A protein surface that mixes opposite charges with exposed hydrocarbon poses an awkward problem: a binder has to cover the greasy parts without stranding a charge, and a side chain that attracts one neighbor may repel the next. The target here, a DUF3173 family protein from Streptococcaceae, presented such a mixture of basic, acidic and aliphatic residues along its helices, with loops alongside.

The target sequence was: MIILVDKNDLMQLTGYSKTQSQNLIRRAKEKLVLEGLDWYKNKAIGRVPILAVEEILGYPIRNDTIEDVEKVG

The starting binder was a nanobody (VHH): EVQLVESGGGLVQPGGSLRLSCAASGRLSYVYLGGWYRQAPGKGRELVAGISLFLGRTGYADSVKGRFTISRDNAKNTLYLQMNSLRPEDTAVYYCAFEAFSPQNGGITFYDYWGQGTLVTVSS

Modelled complex:
């Protein structure tokens, strides 16, 4: 199951500021491109897999209902 | 302060091989990404190869696919670039880099660490 998050989702899940959450999205996209997922070069993409964010941070950020959620809104 | 030190550059003939190494002189915490970049005279710096440090996924520029291999040694905090079948157009200063973050005051700040560069010259 793939859960996608945008900056607003990250603000709610992490408590980070808008700017910090935007930077986290940008860094996740850069990581995914470096790993061979060229789709994320597209600047219009505003959502990334939550696992890519967790791989940057080194810890989970998902809420307690993760097994019931197939997308994040 | 953390310093990245590249080694392994030099003069090599076309078709030859070189292995670049990048070692951190201090402790790097919260590092999630490593990469090699190069800059030829009069050109911008370009990504050559990258590796994610948790899953080991790799990516390469089209110009080096099949010839270059990025790898790392987690125990030594060292990044490598194996360069085979070298061509004159591979001549450049090669830089290693790491991306990391620091949690602070309920927030997060991102850092990029760069080496000083090592010259690779491919010429007869």
């Amino acid at each position: 199951m793939i859960i996608l998050v945008d900056k607003n989702d990250l603000m709610q899940l992490t408590g980070y500021s808008k700017t910090q959450s935007q930077n986290l999205i940008r860094r996740a996209k850069e990581k995914l491109v470096l790993e061979g997922l060229d789709w994320y070069k597209n600047k219009a993409i505003g959502r990334v897999p939550i696992l890519a964010v967790e791989e940057i941070l080194g810890y989970p950020i998902r809420n307690d209902t993760i097994e019931d959620v197939e997308k994040v809104g | 302060e953390v310093q990245l030190v590249e080694s392994g550059g030099g003069l090599v003939q076309p078709g030859g091989s070189l292995r670049l190494s990048c070692a951190a002189s201090g402790r790097l915490s919260y590092v999630y990404l490593g990469g090699w970049y190069r800059q030829a005279p009069g050109k911008g710096r370009e990504l050559v190869a990258g590796i994610s440090l948790f899953l080991g996924r790799t990516g390469y520029a089209d110009s080096v696919k099949g010839r270059f291999t990025i790898s790392r040694d987690n125990a030594k905090n060292t990044l490598y670039l194996q360069m085979n079948s070298l061509r004159p157009e591979d001549t450049a200063v090669y830089y290693c880099a790491f991306e990391a973050f620091s949690p602070q005051n309920g927030g997060i700040t991102f850092y990029d660490y760069w080496g000083q560069g090592t010259l690779v010259t491919v010429s007869s």

Each variant was made from the parent, meaning the best design so far, and compared with it. All structures, and all verdicts on whether binding rose, fell or held steady, were computed rather than measured. Residues are numbered sequentially along each chain, not by an antibody scheme.

The first variant combined Y32→R in CDR1, S52→D in CDR2 and G106→D in CDR3, and it came out behind in the prediction. Neither it nor the starting nanobody could be placed reliably on the target, so no contacts explained the effect of the added charges. The starting design remained the parent.

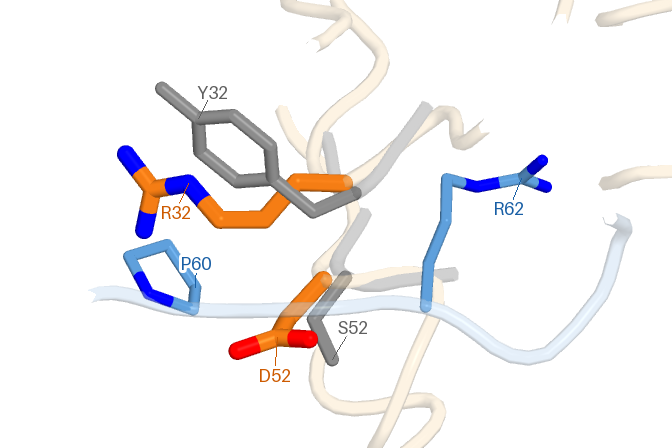
Y32→R and S52→D are shown near target P60 and R62, with the old binder laid onto the new pose, old side chains gray, new ones orange and target residues blue. In every panel, a dashed line is a polar contact in that particular model; the text follows the consensus of the predictions, so the two can differ.

With S29→Y alone, in CDR1, computed binding went up, and this variant became the parent. The model now settled on a definite pose, yet Y29 made no consistent contact with the target. The larger side chain may have acted indirectly, perhaps by shaping its loop.

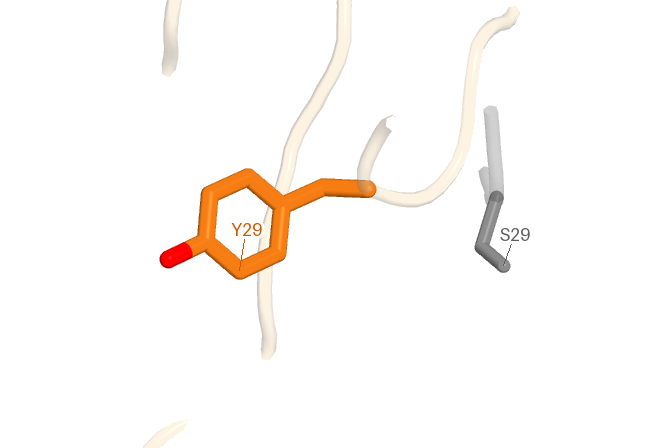
S29→Y is shown, with no target residue close enough to draw.

Y32→R together with G59→R in CDR2 gave a large predicted loss. In the parent, Y32 lay against target I56 and G59 grazed target L34; the variant had no dependable pose. Added positive charge may have been unwelcome near target R27 and K31, though neither substitution was tested alone.

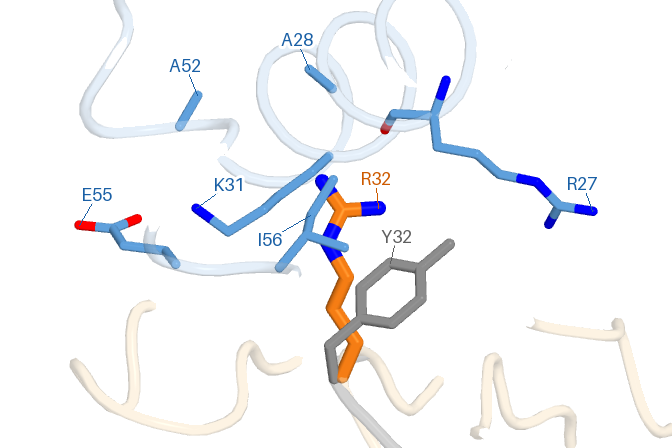
Y32→R is overlaid on the parent's pose, among target R27, K31, E55 and I56.

G107→D, in CDR3, scored above the parent and was carried forward. The glycine had only brushed target Y16 and Q20. Aspartate nestled against target Y16, S17 and Q20 and hydrogen-bonded to both the backbone and side chain of S17. Elsewhere, binder Y32 gained a hydrogen bond to target R27. A short carboxylate suits a loop offering amide and hydroxyl donors, and it probably anchored this part of CDR3.

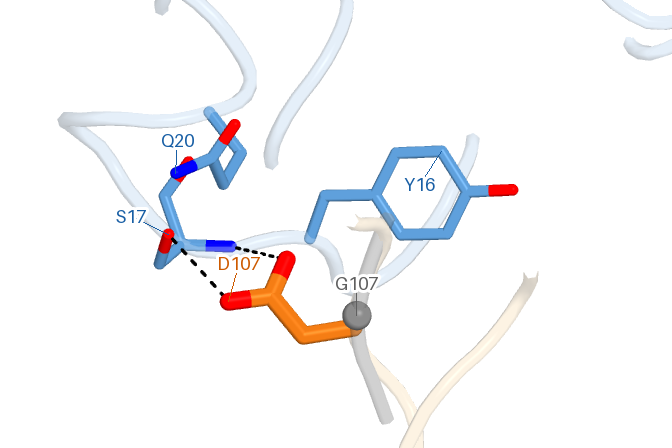
G107→D is shown beside target Y16, S17 and Q20.

When S52→E was paired with I108→N in CDR3, the modelled interaction got much weaker. S52 had hydrogen-bonded to target E35, and I108 had rested on target Y16 and Q20. No reliable pose remained. Plausibly, glutamate set one acid against another, while asparagine removed a hydrophobic partner for the tyrosine ring.

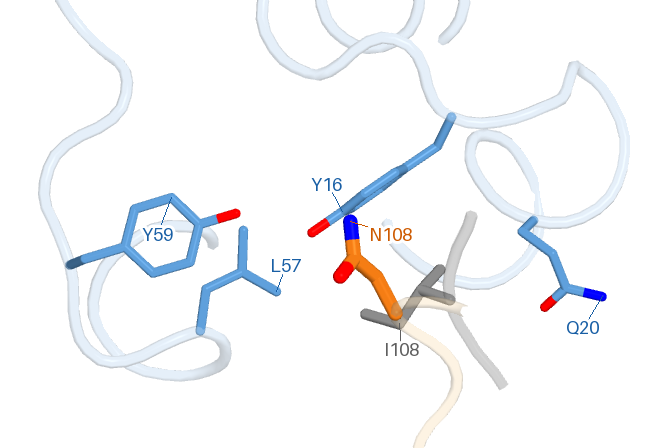
I108→N is overlaid on the parent's pose, near target Y16, Q20, L57 and Y59.

A variant carrying E99→P, F101→L and G106→I, all in CDR3, scored far below the parent. E99 had formed a salt bridge with target R27, despite lying close to target E30. F101 had covered target I56 and L57, and G106 had skimmed target G15 and Y16. The new placement was uncertain. Proline removes the charge and restricts the backbone, making it one possible cause.

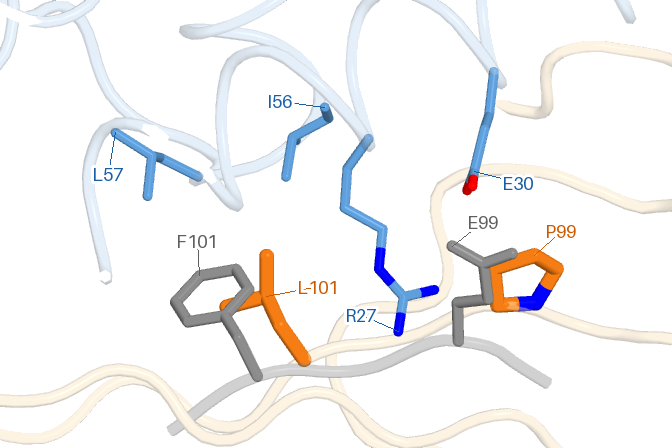
F101→L and E99→P are shown with target R27, E30, I56 and L57.

R57→K in CDR2, with G106→Y and F110→E in CDR3, sent computed binding sharply down. Binder R57 had formed salt bridges with target E35 and E55, while F110 had pressed against target N23, L24 and R27. The variant could not be positioned with confidence. Lysine keeps the charge but lacks arginine's broad hydrogen-bonding head, and glutamate is a poor cover for a leucine. Either could have mattered, as could the bulk added at 106.

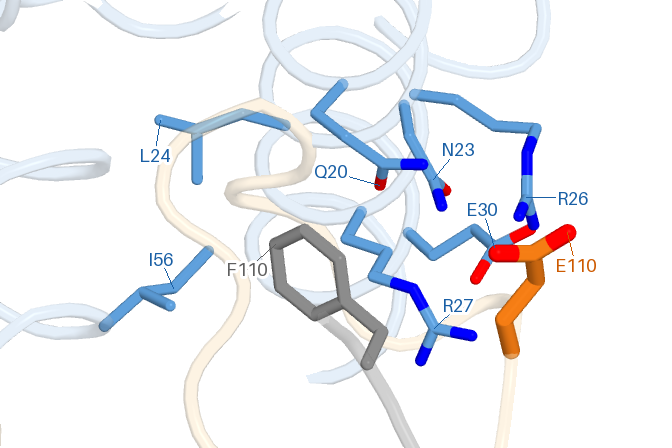
F110→E is overlaid on the parent's pose, with target N23, L24, R27 and their neighbors.

G106→D with I108→L came out far behind in the prediction. The parent's light touch on target G15 and Y16 and its packing on target Y16 and Q20 gave way to an unresolved pose. The loop may have needed glycine's backbone freedom, isoleucine's particular branching, or both.

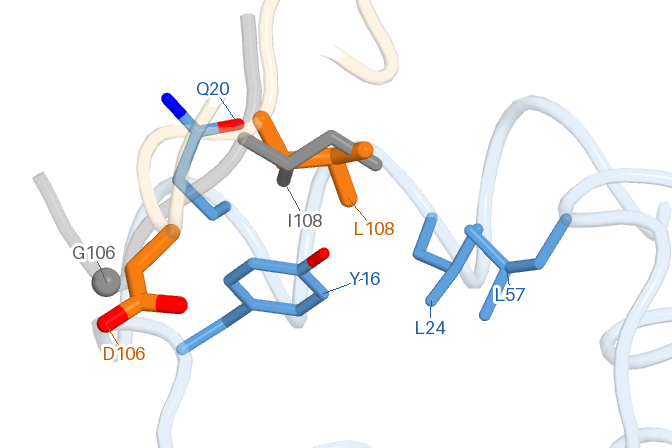
I108→L and G106→D are shown with target Y16, Q20, L24 and L57.

Next came G50→R in CDR2 with D107→E and D112→M in CDR3, and the predicted loss was large. G50 had just reached target L34, D107 had hydrogen-bonded to target S17, and D112 had formed a salt bridge with target R27. With no trustworthy new pose, the candidate explanations were crowding by arginine, an acid too long for the loop site, and the missing charge at 112.

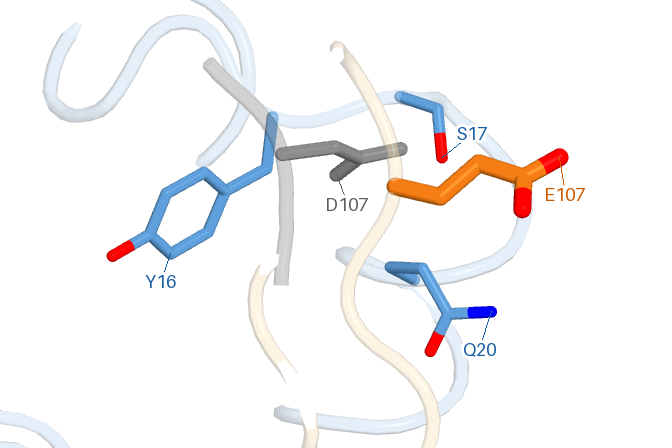
D107→E is overlaid on the parent's pose, beside target Y16, S17 and Q20.

Y32→V, F101→Y and D112→E together scored far below the parent, and the binding position became unclear. Valine could not reproduce the hydrogen bond from Y32 to target R27, and tyrosine at 101 added a hydroxyl to a ring that had faced hydrophobic target I56 and L57. Either might have been costly, whereas E112 at least retained the charge that had paired with target R27.

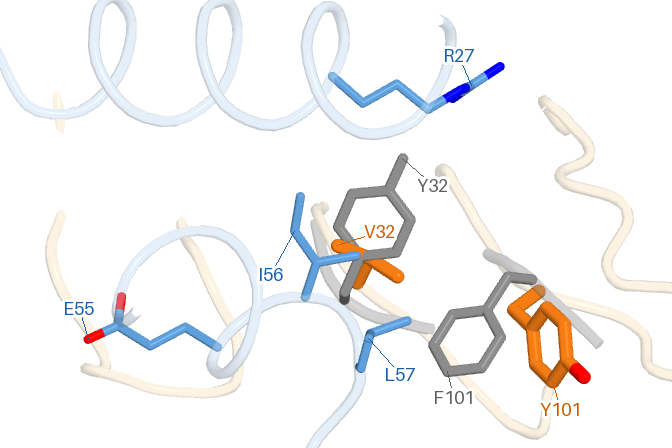
F101→Y and Y32→V are overlaid on the parent's pose, near target R27, E55, I56 and L57.

Y30→N in CDR1 with F54→A in CDR2 came out ahead in the prediction, and both entered the parent. Binder position 30 had no persistent contact before or after. F54 had leaned on target E55 and G58, whereas alanine touched only E55, and binder F101 lost its contact with target I56. The contacts thus did not explain the gain, though the ring at 54 was evidently dispensable in this pairing.

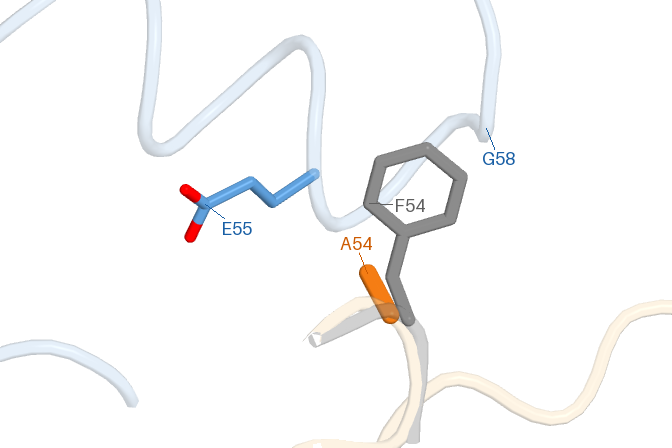
F54→A is shown next to target E55 and G58.

With I51→V and S52→L, neighbors in CDR2, the modelled interaction became much weaker. Valine gave up a faint contact with target L34. Leucine lay against target K31 and E35 but could not keep serine's hydrogen bond to E35. Elsewhere, binder L33 and A54 lost their packing on target L34 and E55, and binder D62 approached the like-charged target D38. A new hydrogen bond from binder Y37 to target E30 apparently did not compensate.

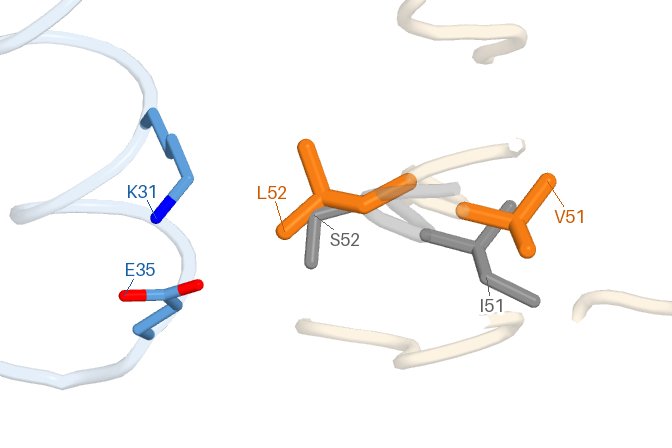
S52→L and I51→V are shown with target K31 and E35.

G59→L plus E99→F produced a large predicted loss. Leucine made fuller contact with target L34 than glycine had, but phenylalanine scarcely reached target R27, where glutamate had formed a salt bridge. Binder A54 also came away from target E55. The ion pair was probably worth more than the added packing, even with target E30 nearby.

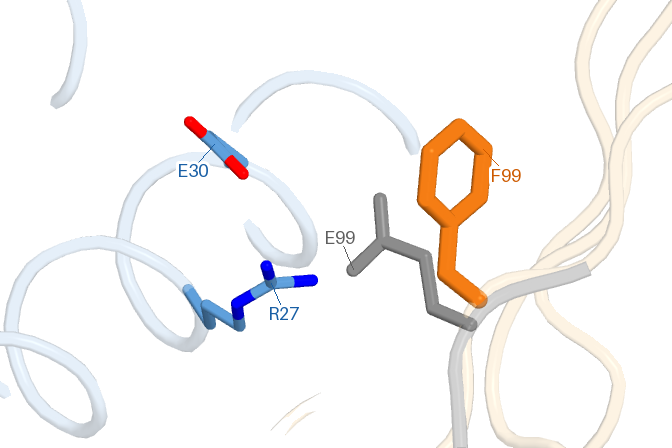
E99→F is shown beside target R27 and E30.

L28→P, in CDR1, left computed binding about level, and the parent was kept. Neither leucine nor proline made lasting contact with the target, which may be why so different a side chain was tolerated.

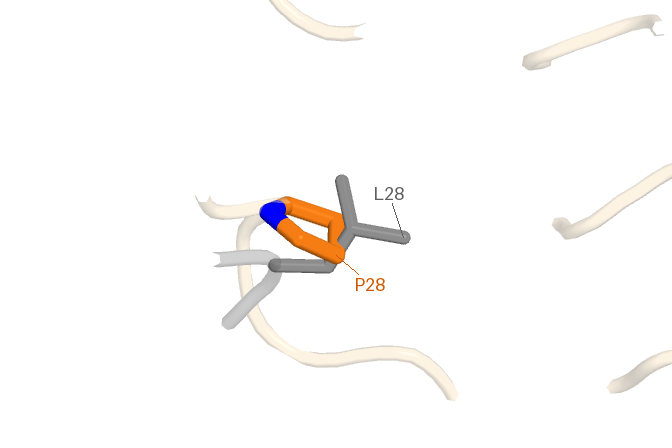
L28→P is shown, with no target residue near enough to draw.

After R57→N, I108→V and D112→E, computed binding fell steeply. V108 still sat on target Y16 and Q20, and E112 still paired with target R27. Asparagine at 57, however, touched target E35 without the salt bridges to target E35 and E55, and binder A54 again lost its contact. The missing positive charge was the likeliest cause, although it was not isolated.

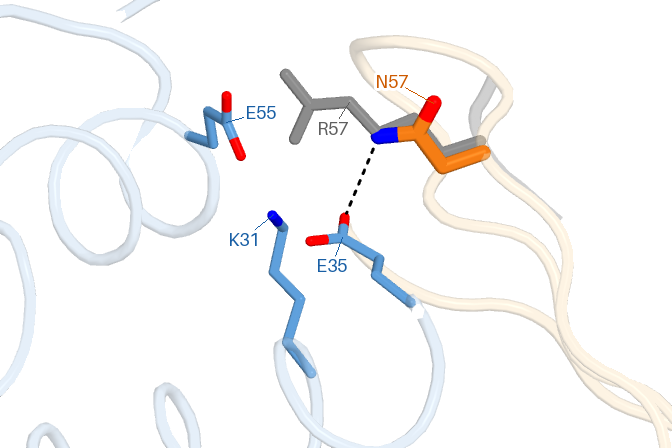
R57→N is shown with target K31, E35 and E55.

L55→I in CDR2 with I108→W in CDR3 scored far below the parent. Binder L55 had made only glancing contact with target E55, while I108 had fitted against target Y16 and Q20. The variant found no settled position. Tryptophan may have been too bulky for the space that isoleucine filled, though an effect of the substitution at 55 could not be excluded.

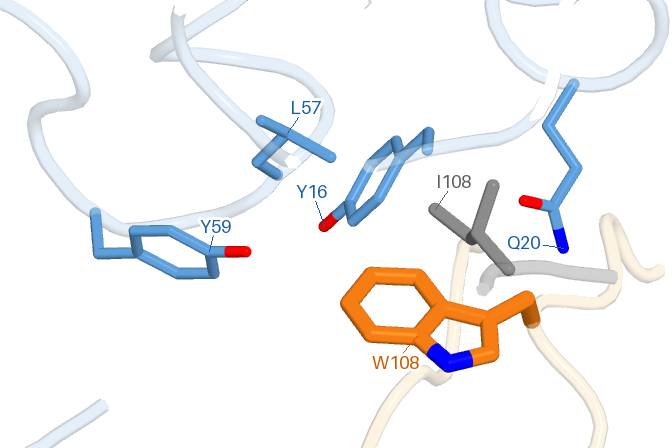
I108→W is shown among target Y16, Q20, L57 and Y59.

With L33→I in CDR1 and F101→V and S102→R in CDR3, the modelled interaction got stronger, and all three were carried forward. Isoleucine kept leucine's contact with target L34 and also reached target K31. Valine lay against target I56, whereas the phenylalanine had rested on target L57, which binder I108 now touched instead. Position 102 had no regular target partner before or after, and binder L47 parted from target L34. The hydrophobic side chains may have found a closer collective fit, but no single substitution could be given the credit.

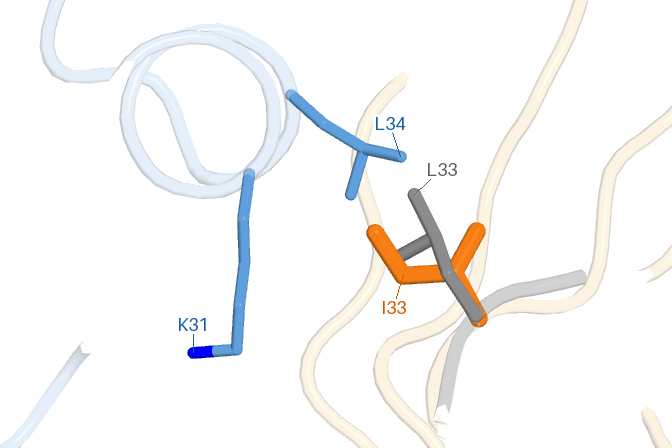
L33→I is shown next to target K31 and L34.

Q104→D, in CDR3, came out roughly even with the parent in the prediction and was not adopted. Neither side chain engaged the target consistently, so the new charge presumably had little there to attract or repel.

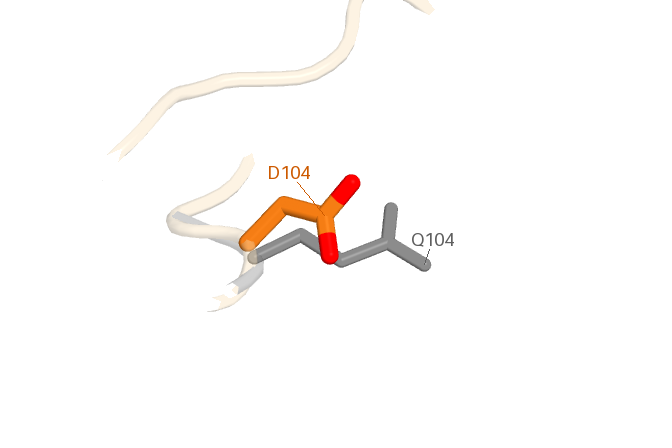
Q104→D is shown, with no target residue within drawing range.

The best design overall carried S29→Y, Y30→N, L33→I, F54→A, F101→V, S102→R and G107→D. It scored far above the starting nanobody, and its interface was predicted with confidence.

Its sequence was: EVQLVESGGGLVQPGGSLRLSCAASGRLYNVYIGGWYRQAPGKGRELVAGISLALGRTGYADSVKGRFTISRDNAKNTLYLQMNSLRPEDTAVYYCAFEAVRPQNGDITFYDYWGQGTLVTVSS

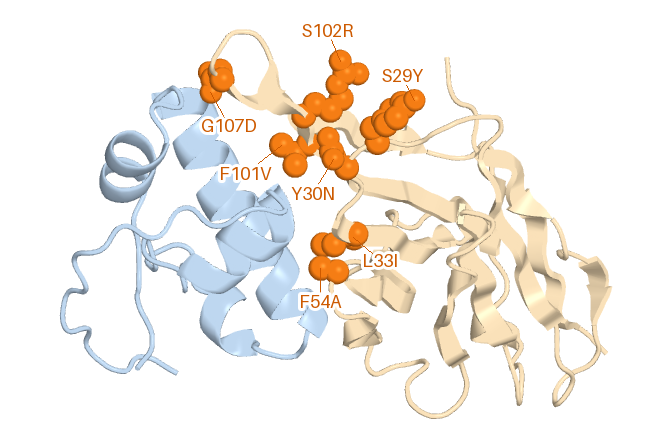
The whole final complex is shown with the target pale blue, the binder pale orange and the side chains that differ from the start as orange spheres.

Against this target, the predictions favored a binder that answers each charged or polar patch locally. Target R27 was met by acids at binder positions 99 and 112 and by a hydrogen bond from tyrosine at 32. Target E35 and E55 were paired with arginine at binder position 57, with a small hydrogen-bonding serine at 52 alongside. The target loop around S17 was best served by aspartate at 107, the one substitution that both made clear new contacts and brought a predicted gain on its own.

Around those polar anchors, the favored design placed hydrophobic side chains: binder I33 on target K31 and L34, Y32 and V101 on target I56, I108 on target Y16, Q20 and L57, and F110 on target N23, L24 and R27. Rings were not required at binder positions 54 or 101. The predictions disfavored variants that removed the salt-bridging charges, put arginine at 32, gave 52 an acid or a leucine, or replaced G106, I108 or F110. Because those substitutions always came with others, each is a caution rather than an isolated effect.